# Substitutions in a minibinder against a Ferrimicrobium universal stress protein

A tyrosine on one of the target's helices, surrounded by charged and polar neighbors, is the most distinctive residue of this site. Nearby lie a hydrophobic β-strand and a short tail ending in arginine and histidine. The target is a universal stress protein from Ferrimicrobium sp., possibly a single domain of it, and the binder is a 66-residue miniprotein. Nothing was measured in a laboratory: all structures and outcomes are computed predictions.

Target sequence: MRQGNKIGDPNMETSSFDKNGVVLVGYDGSEYAQEALDYAAQEAKLRGASVAIAIAWEIGGYDFGVTAGTLKTLSHAAEAILETGAAFMRDKYPDVAFQTHLLEGEPAYALIELAKEADMVVVGARGRGGFSALLLGSVSDQLIHHAEVPVLVVRH

Starting binder sequence: MSEELKKIKEGFEYMKEAHKHAKKYNPDVLIVFKKDGIKVVLDFDLTIEEVEEQFEKFFEKIKKKR

In the starting model, the binder's first helix lies across target residues Y39, E43, L46, R47 and P150. Binder residues D28, L30 and V32 form backbone hydrogen bonds with target R155, V153 and V151, respectively, adding a strand alongside the target's own. Each mutant is made from the best design so far and compared with it.

## 1. Y25L/F33K

The Y25L/F33K mutant is predicted to bind worse than the starting design and is set aside. Binder Y25, on the first helix, originally only grazes target Q42 and L46, while F33, on the strand, rests against target V149 and P150. The mutant cannot be placed reliably, so its contacts are unknown. Putting a charged lysine against a nonpolar patch may be costly, but the loss of the tyrosine could also contribute.

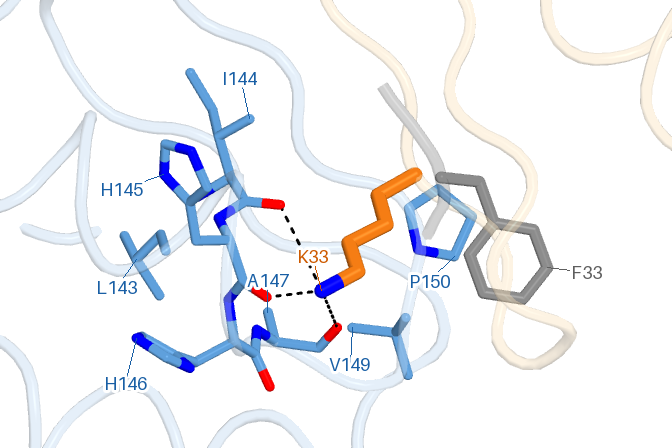
Close-up of F33K near target I144, V149 and P150, with the old side chain in gray, the new one in orange and target residues in blue. Dashes in these pictures mark polar contacts in a single prediction; a bond that most other predictions lack is treated as absent in the text.

## 2. Y14G/N26M

With Y14G/N26M, predicted affinity falls, and the starting design is kept. Binder Y14 lies against target R47 and D119 and makes a backbone hydrogen bond to R47. N26, in the loop after the helix, touches target Y39 and hydrogen-bonds to H156. Glycine removes a side chain and tends to destabilize helices, while methionine lacks asparagine's hydrogen-bonding amide. Either could matter, and the mutant's binding mode is too uncertain to say which.

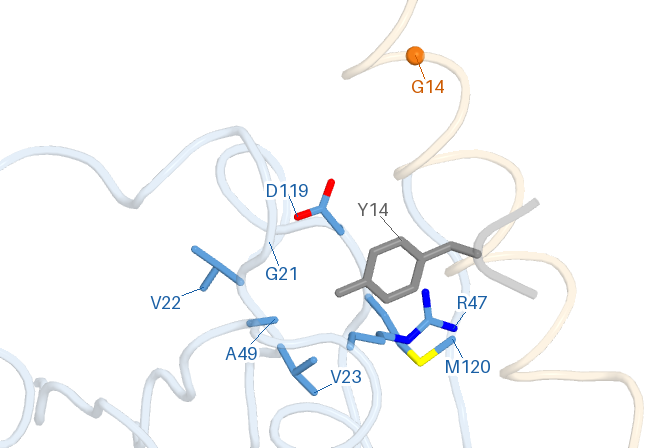
Y14G near target R47, D119 and M120, with the mutant laid onto the earlier design's pose.

## 3. A18L/D43K

A18L/D43K comes out behind in the prediction and is dropped. Binder A18 sits in the helix close to target Y39 and M120, and binder loop residue D43 forms a salt bridge with target R155. No dependable complex is obtained for the mutant. Leucine may be too large for the space, and lysine would place a positive charge near the arginine.

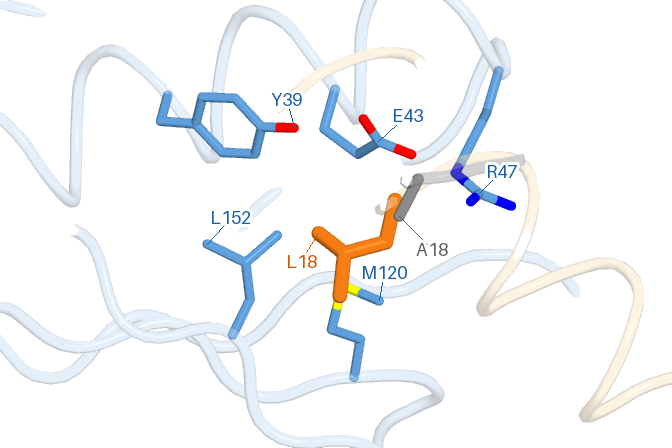
A18L among target Y39, E43, M120 and L152, with the mutant superimposed on the earlier design's pose.

## 4. H21N/Y25Q/K34R

Predicted affinity decreases for H21N/Y25Q/K34R, so the starting design remains the best design so far. Binder H21 hydrogen-bonds to target E43 and lies against target L46. Y25 is only lightly engaged, as is K34, which sits on the strand near target I144, H145 and A147. The mutant's position on the target is unresolved, and the earlier contacts do not show which substitution is responsible.

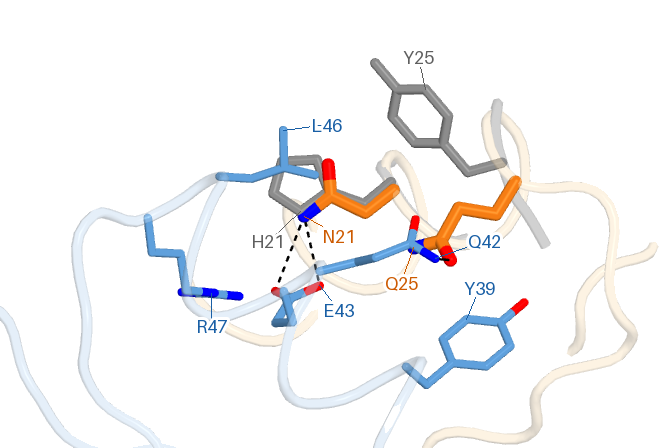
H21N and Y25Q beside target Y39, Q42, E43, L46 and R47.

## 5. A18M/L30F

The A18M/L30F pair is predicted to diminish binding and is not kept. Binder L30 pairs through its backbone with target V153 and also touches R155. Phenylalanine could in principle preserve that pairing, but it adds bulk, as does methionine at binder position 18. Crowding is a plausible explanation, although there is no trustworthy model of the complex to confirm it.

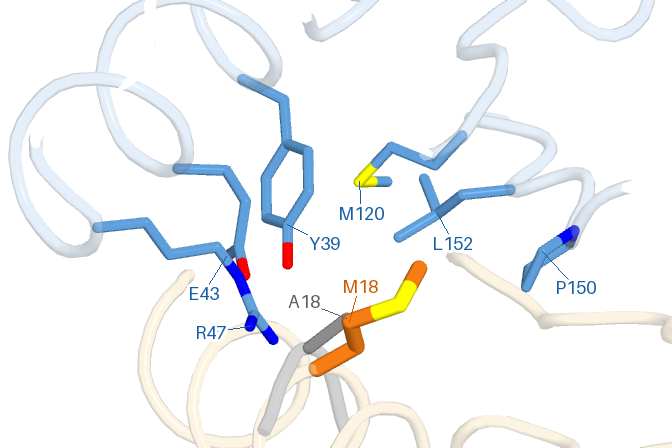
A18M with target Y39, E43, R47, M120 and L152.

## 6. E17Y/D28F

E17Y/D28F is predicted to bind worse, leaving the starting design in place. Binder E17 only brushes target E43 and R47. D28 does much more, pairing with the backbone of target R155, forming a salt bridge with its side chain and touching H156. Phenylalanine cannot make that salt bridge, which is a likely cost. The mutant finds no well-defined placement, however, and an effect of the new tyrosine cannot be excluded.

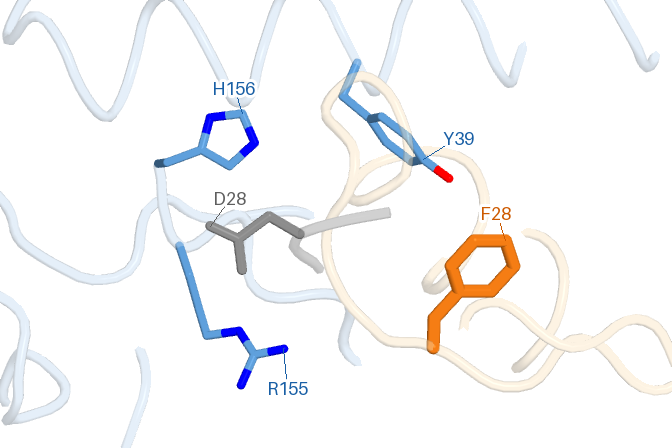
D28F near target Y39, R155 and H156, with the mutant laid onto the earlier design's pose.

## 7. Y14N/H21N/P27R

Y14N/H21N/P27R comes out far ahead in the prediction and becomes the best design so far. Binder P27 had no consistent contact with the target. R27 now reaches from the loop to form a salt bridge with target D38, hydrogen-bond to the backbone of E35 and lie against Y39. Arginine suits this spot because its charged tip complements the acid while its long side chain can cover an aromatic ring.

Binder N14 keeps the backbone hydrogen bond to target R47 and replaces the tyrosine's packing with a further hydrogen bond to that residue. N21 preserves the histidine's contacts with target E43 and L46. Elsewhere, binder E17 settles against target R47 and binder Y25 against target Q42, while binder L30 loses its packing with target R155.

The new polar contacts at positions 14 and 27 are the likeliest sources of the gain, though neither is isolated. H21N also appeared in mutant 4, so it does not ensure an improvement.

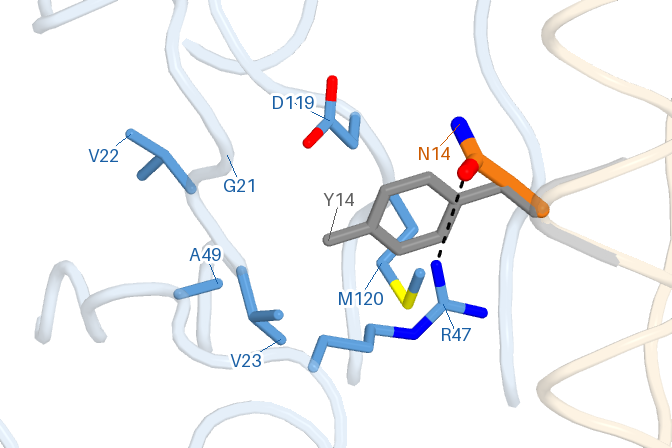
Y14N near target R47, A49, D119 and M120.

## 8. A18S/Y25N/V29F

Predicted affinity falls sharply with A18S/Y25N/V29F, and mutant 7 is retained. Binder S18 gains a hydrogen bond to target E43. N25 touches target Y39 and hydrogen-bonds to Q42, but gives up the tyrosine's packing against Q42 and L46. On the strand, V29 fitted against target Y39 and L152, whereas F29 makes only a backbone hydrogen bond to R155.

Binder A22 gains contact with target Y39, but binder N14 and E17 lose their hold on target R47. This suggests that the helix shifts, and that the added hydrogen bonds do not repay the lost contacts.

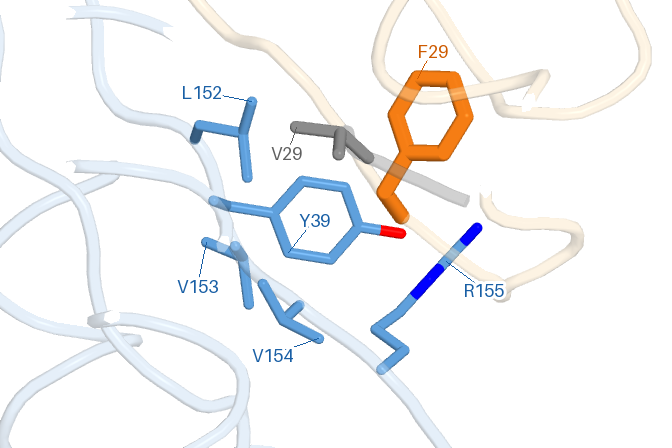
V29F with target Y39, L152, V153, V154 and R155.

## 9. A18D/K34R

A18D/K34R is predicted to bind far worse than mutant 7 and is discarded. Both original binder residues make only slight contact, and the mutant has no reliable docked position. Aspartate at 18 would bring a negative charge close to target E43 and the hydrophobic L152, which may be unfavorable. Every replacement of A18 has accompanied a predicted loss, but always alongside other substitutions, and K34R was also part of mutant 4.

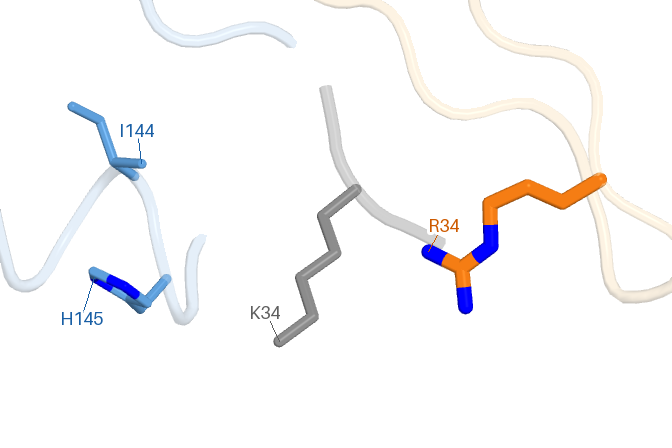
K34R beside target I144 and H145, with the mutant superimposed on the earlier design's pose.

## 10. R27N/D43S/F44H

For R27N/D43S/F44H, predicted affinity decreases steeply, and mutant 7 stays the best design so far. Binder N27 still touches target Y39 but loses the arginine's bonds to D38 and E35. Binder S43 loses the salt bridge to target R155, and H44 gives up the phenylalanine's faint contact with that residue. Binder Y25 also slips off target Q42. The result is consistent with these salt bridges being valuable, although their contributions cannot be separated.

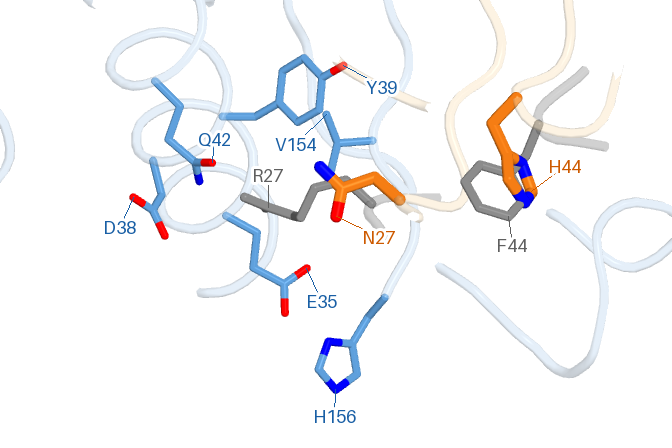
R27N and F44H with target E35, D38, Y39, Q42 and H156.

## 11. N14Y/N21K

The N14Y/N21K mutant falls far behind mutant 7 in the prediction and is not carried forward. Restoring binder Y14 keeps the backbone hydrogen bond to target R47 but trades the additional hydrogen bond for packing. Binder K21 forms a salt bridge with target E43 and touches Y39, while losing contact with L46. Binder E17 and Y25 also lose their packing against target R47 and Q42, respectively.

Compact asparagines may let the helix seat more closely. Because R27 is still present, that arginine alone does not secure the predicted gain of mutant 7.

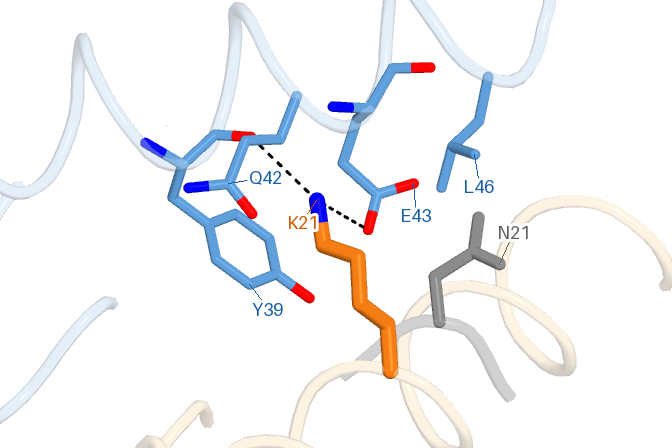
N21K beside target Y39, Q42, E43 and L46.

## 12. V29Y/D43Q

V29Y/D43Q is predicted to diminish binding greatly, so mutant 7 is kept. Binder Y29 loses the valine's fit against target Y39 and L152 and only skims the target strand. Binder Q43 loses the salt bridge to target R155. New contacts from binder A18 and A22 to target M120 and Y39 evidently do not compensate. Together with mutant 8, this suggests that an aromatic ring fits poorly at position 29, though removing the aspartate may also count.

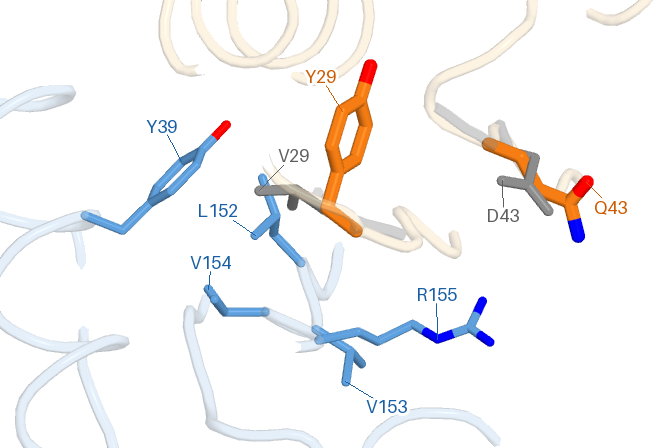
V29Y and D43Q with target Y39, L152, V154 and R155.

## 13. E17Q/K34E

Predicted affinity rises with E17Q/K34E, which replaces mutant 7 as the best design so far. Binder Q17 lies against target R47 just as the glutamate did. At position 34, the lysine's glancing contact gives way to a hydrogen bond from E34 to target H145. A carboxylate is a good partner for histidine, making this the more visible explanation. Removing a negative charge near target E43 may help as well.

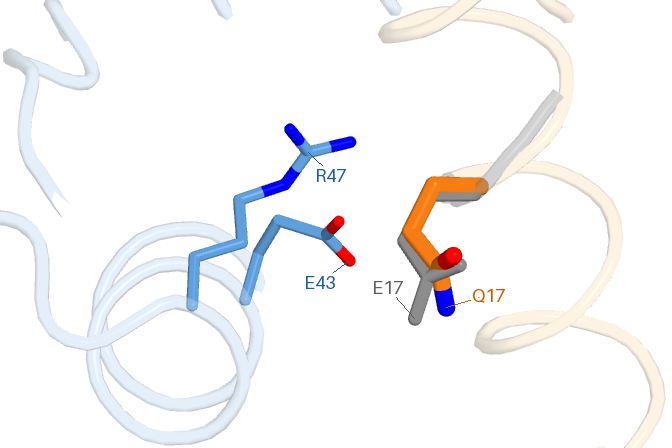
E17Q beside target E43 and R47.

## 14. G11V/A22I

G11V/A22I is predicted to boost binding over mutant 13, and both substitutions are carried forward. Binder G11 scarcely reached target P150, and A22 had no persistent contact in that design. V11 now rests on target P150 and I22 on target Y39. Binder E34 also gains packing against target I144, while binder F33 loses its packing against P150. The branched hydrophobic side chains probably fill gaps between the helix and these rings, although the credit cannot be divided between them.

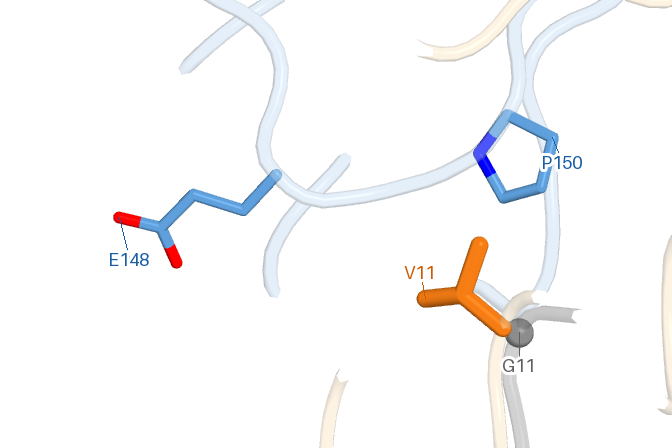
G11V near target E148 and P150.

## 15. F33Y/L46S/I62V

F33Y/L46S/I62V leaves predicted affinity essentially unchanged, and mutant 14 is retained. Binder Y33 lies against target V149 and P150, which the phenylalanine now only grazes. Binder positions 46, in a loop, and 62, in the second helix, have no stable target contact before or after substitution. The closer aromatic contact brings no net benefit in this combination, and the contacts do not explain why.

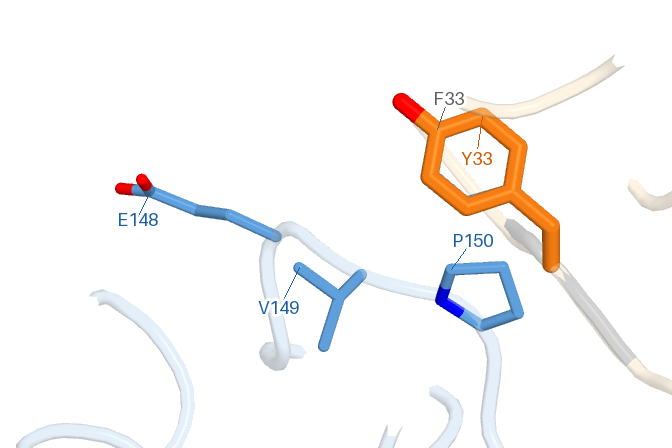
F33Y beside target E148, V149 and P150.

## 16. V32I/F33R

With V32I/F33R the binder is predicted to bind worse than mutant 14, and the pair is set aside. Binder I32 keeps the valine's backbone pairing with target V151 and its contact with I144. R33 hydrogen-bonds to the backbone of target A147 and touches E148, but binder E34 loses its packing against target I144. As in mutant 1, a positive residue at 33 accompanies a predicted loss, though the larger isoleucine could also disturb the strand.

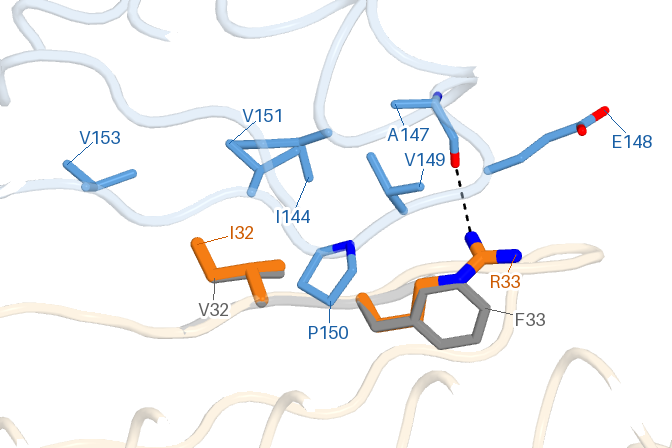
V32I and F33R with target I144, A147, E148, P150 and V151.

## The best design

Mutant 14 is the best overall, with a confidently modelled interface and far better predicted binding than the starting design. It carries G11V/Y14N/E17Q/H21N/A22I/P27R/K34E.

Final binder sequence: MSEELKKIKEVFENMKQAHKNIKKYNRDVLIVFEKDGIKVVLDFDLTIEEVEEQFEKFFEKIKKKR

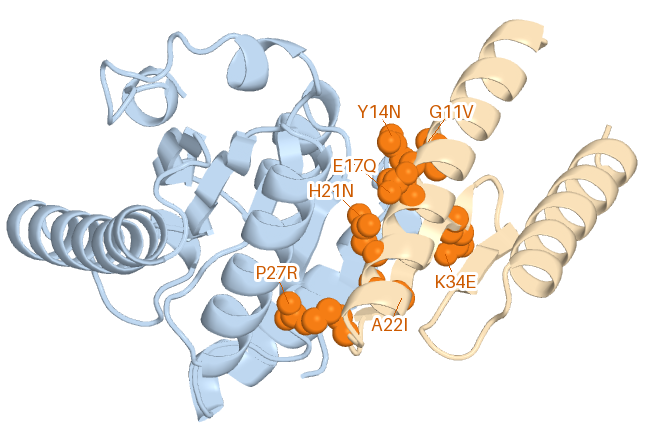
The whole final complex, with the target in pale blue, the binder in pale orange and side chains that differ from the start as orange spheres.

## What the predictions favor at this site

The predictions favor a binder that pairs a strand with the target's backbone while laying a helix across the neighboring surface. Binder D28, L30 and V32 supply the pairing, and V29, I31 and V32 cover target L152, V154 and I144 with aliphatic side chains. Target Y39 is enclosed by binder I22, R27 and V29, while target P150 is covered by binder V11 and M15.

Around this core, the favored side chains match nearby polar groups. Binder R27 forms a salt bridge with target D38 and, in the final model, hydrogen-bonds to Q42. Binder D28 meets target R155, and binder E34 meets target H145. Along the helix, asparagines at 14 and 21 bond to target R47 and E43, with binder Q17 resting against target R47 and binder Y25 against target Q42 and L46.

In the binder, the predictions argue against replacing the small A18 or the aromatic Y25, placing an aromatic ring at 29 or a positive charge at 33, and removing the acid at 28 or 43, although the D43 salt bridge is not among the final model's contacts. Every mutant combined substitutions, so these preferences are inferences. Several mutants gained a hydrogen bond or salt bridge and still came out behind, so the predictions favor new contacts that leave the surrounding ones intact.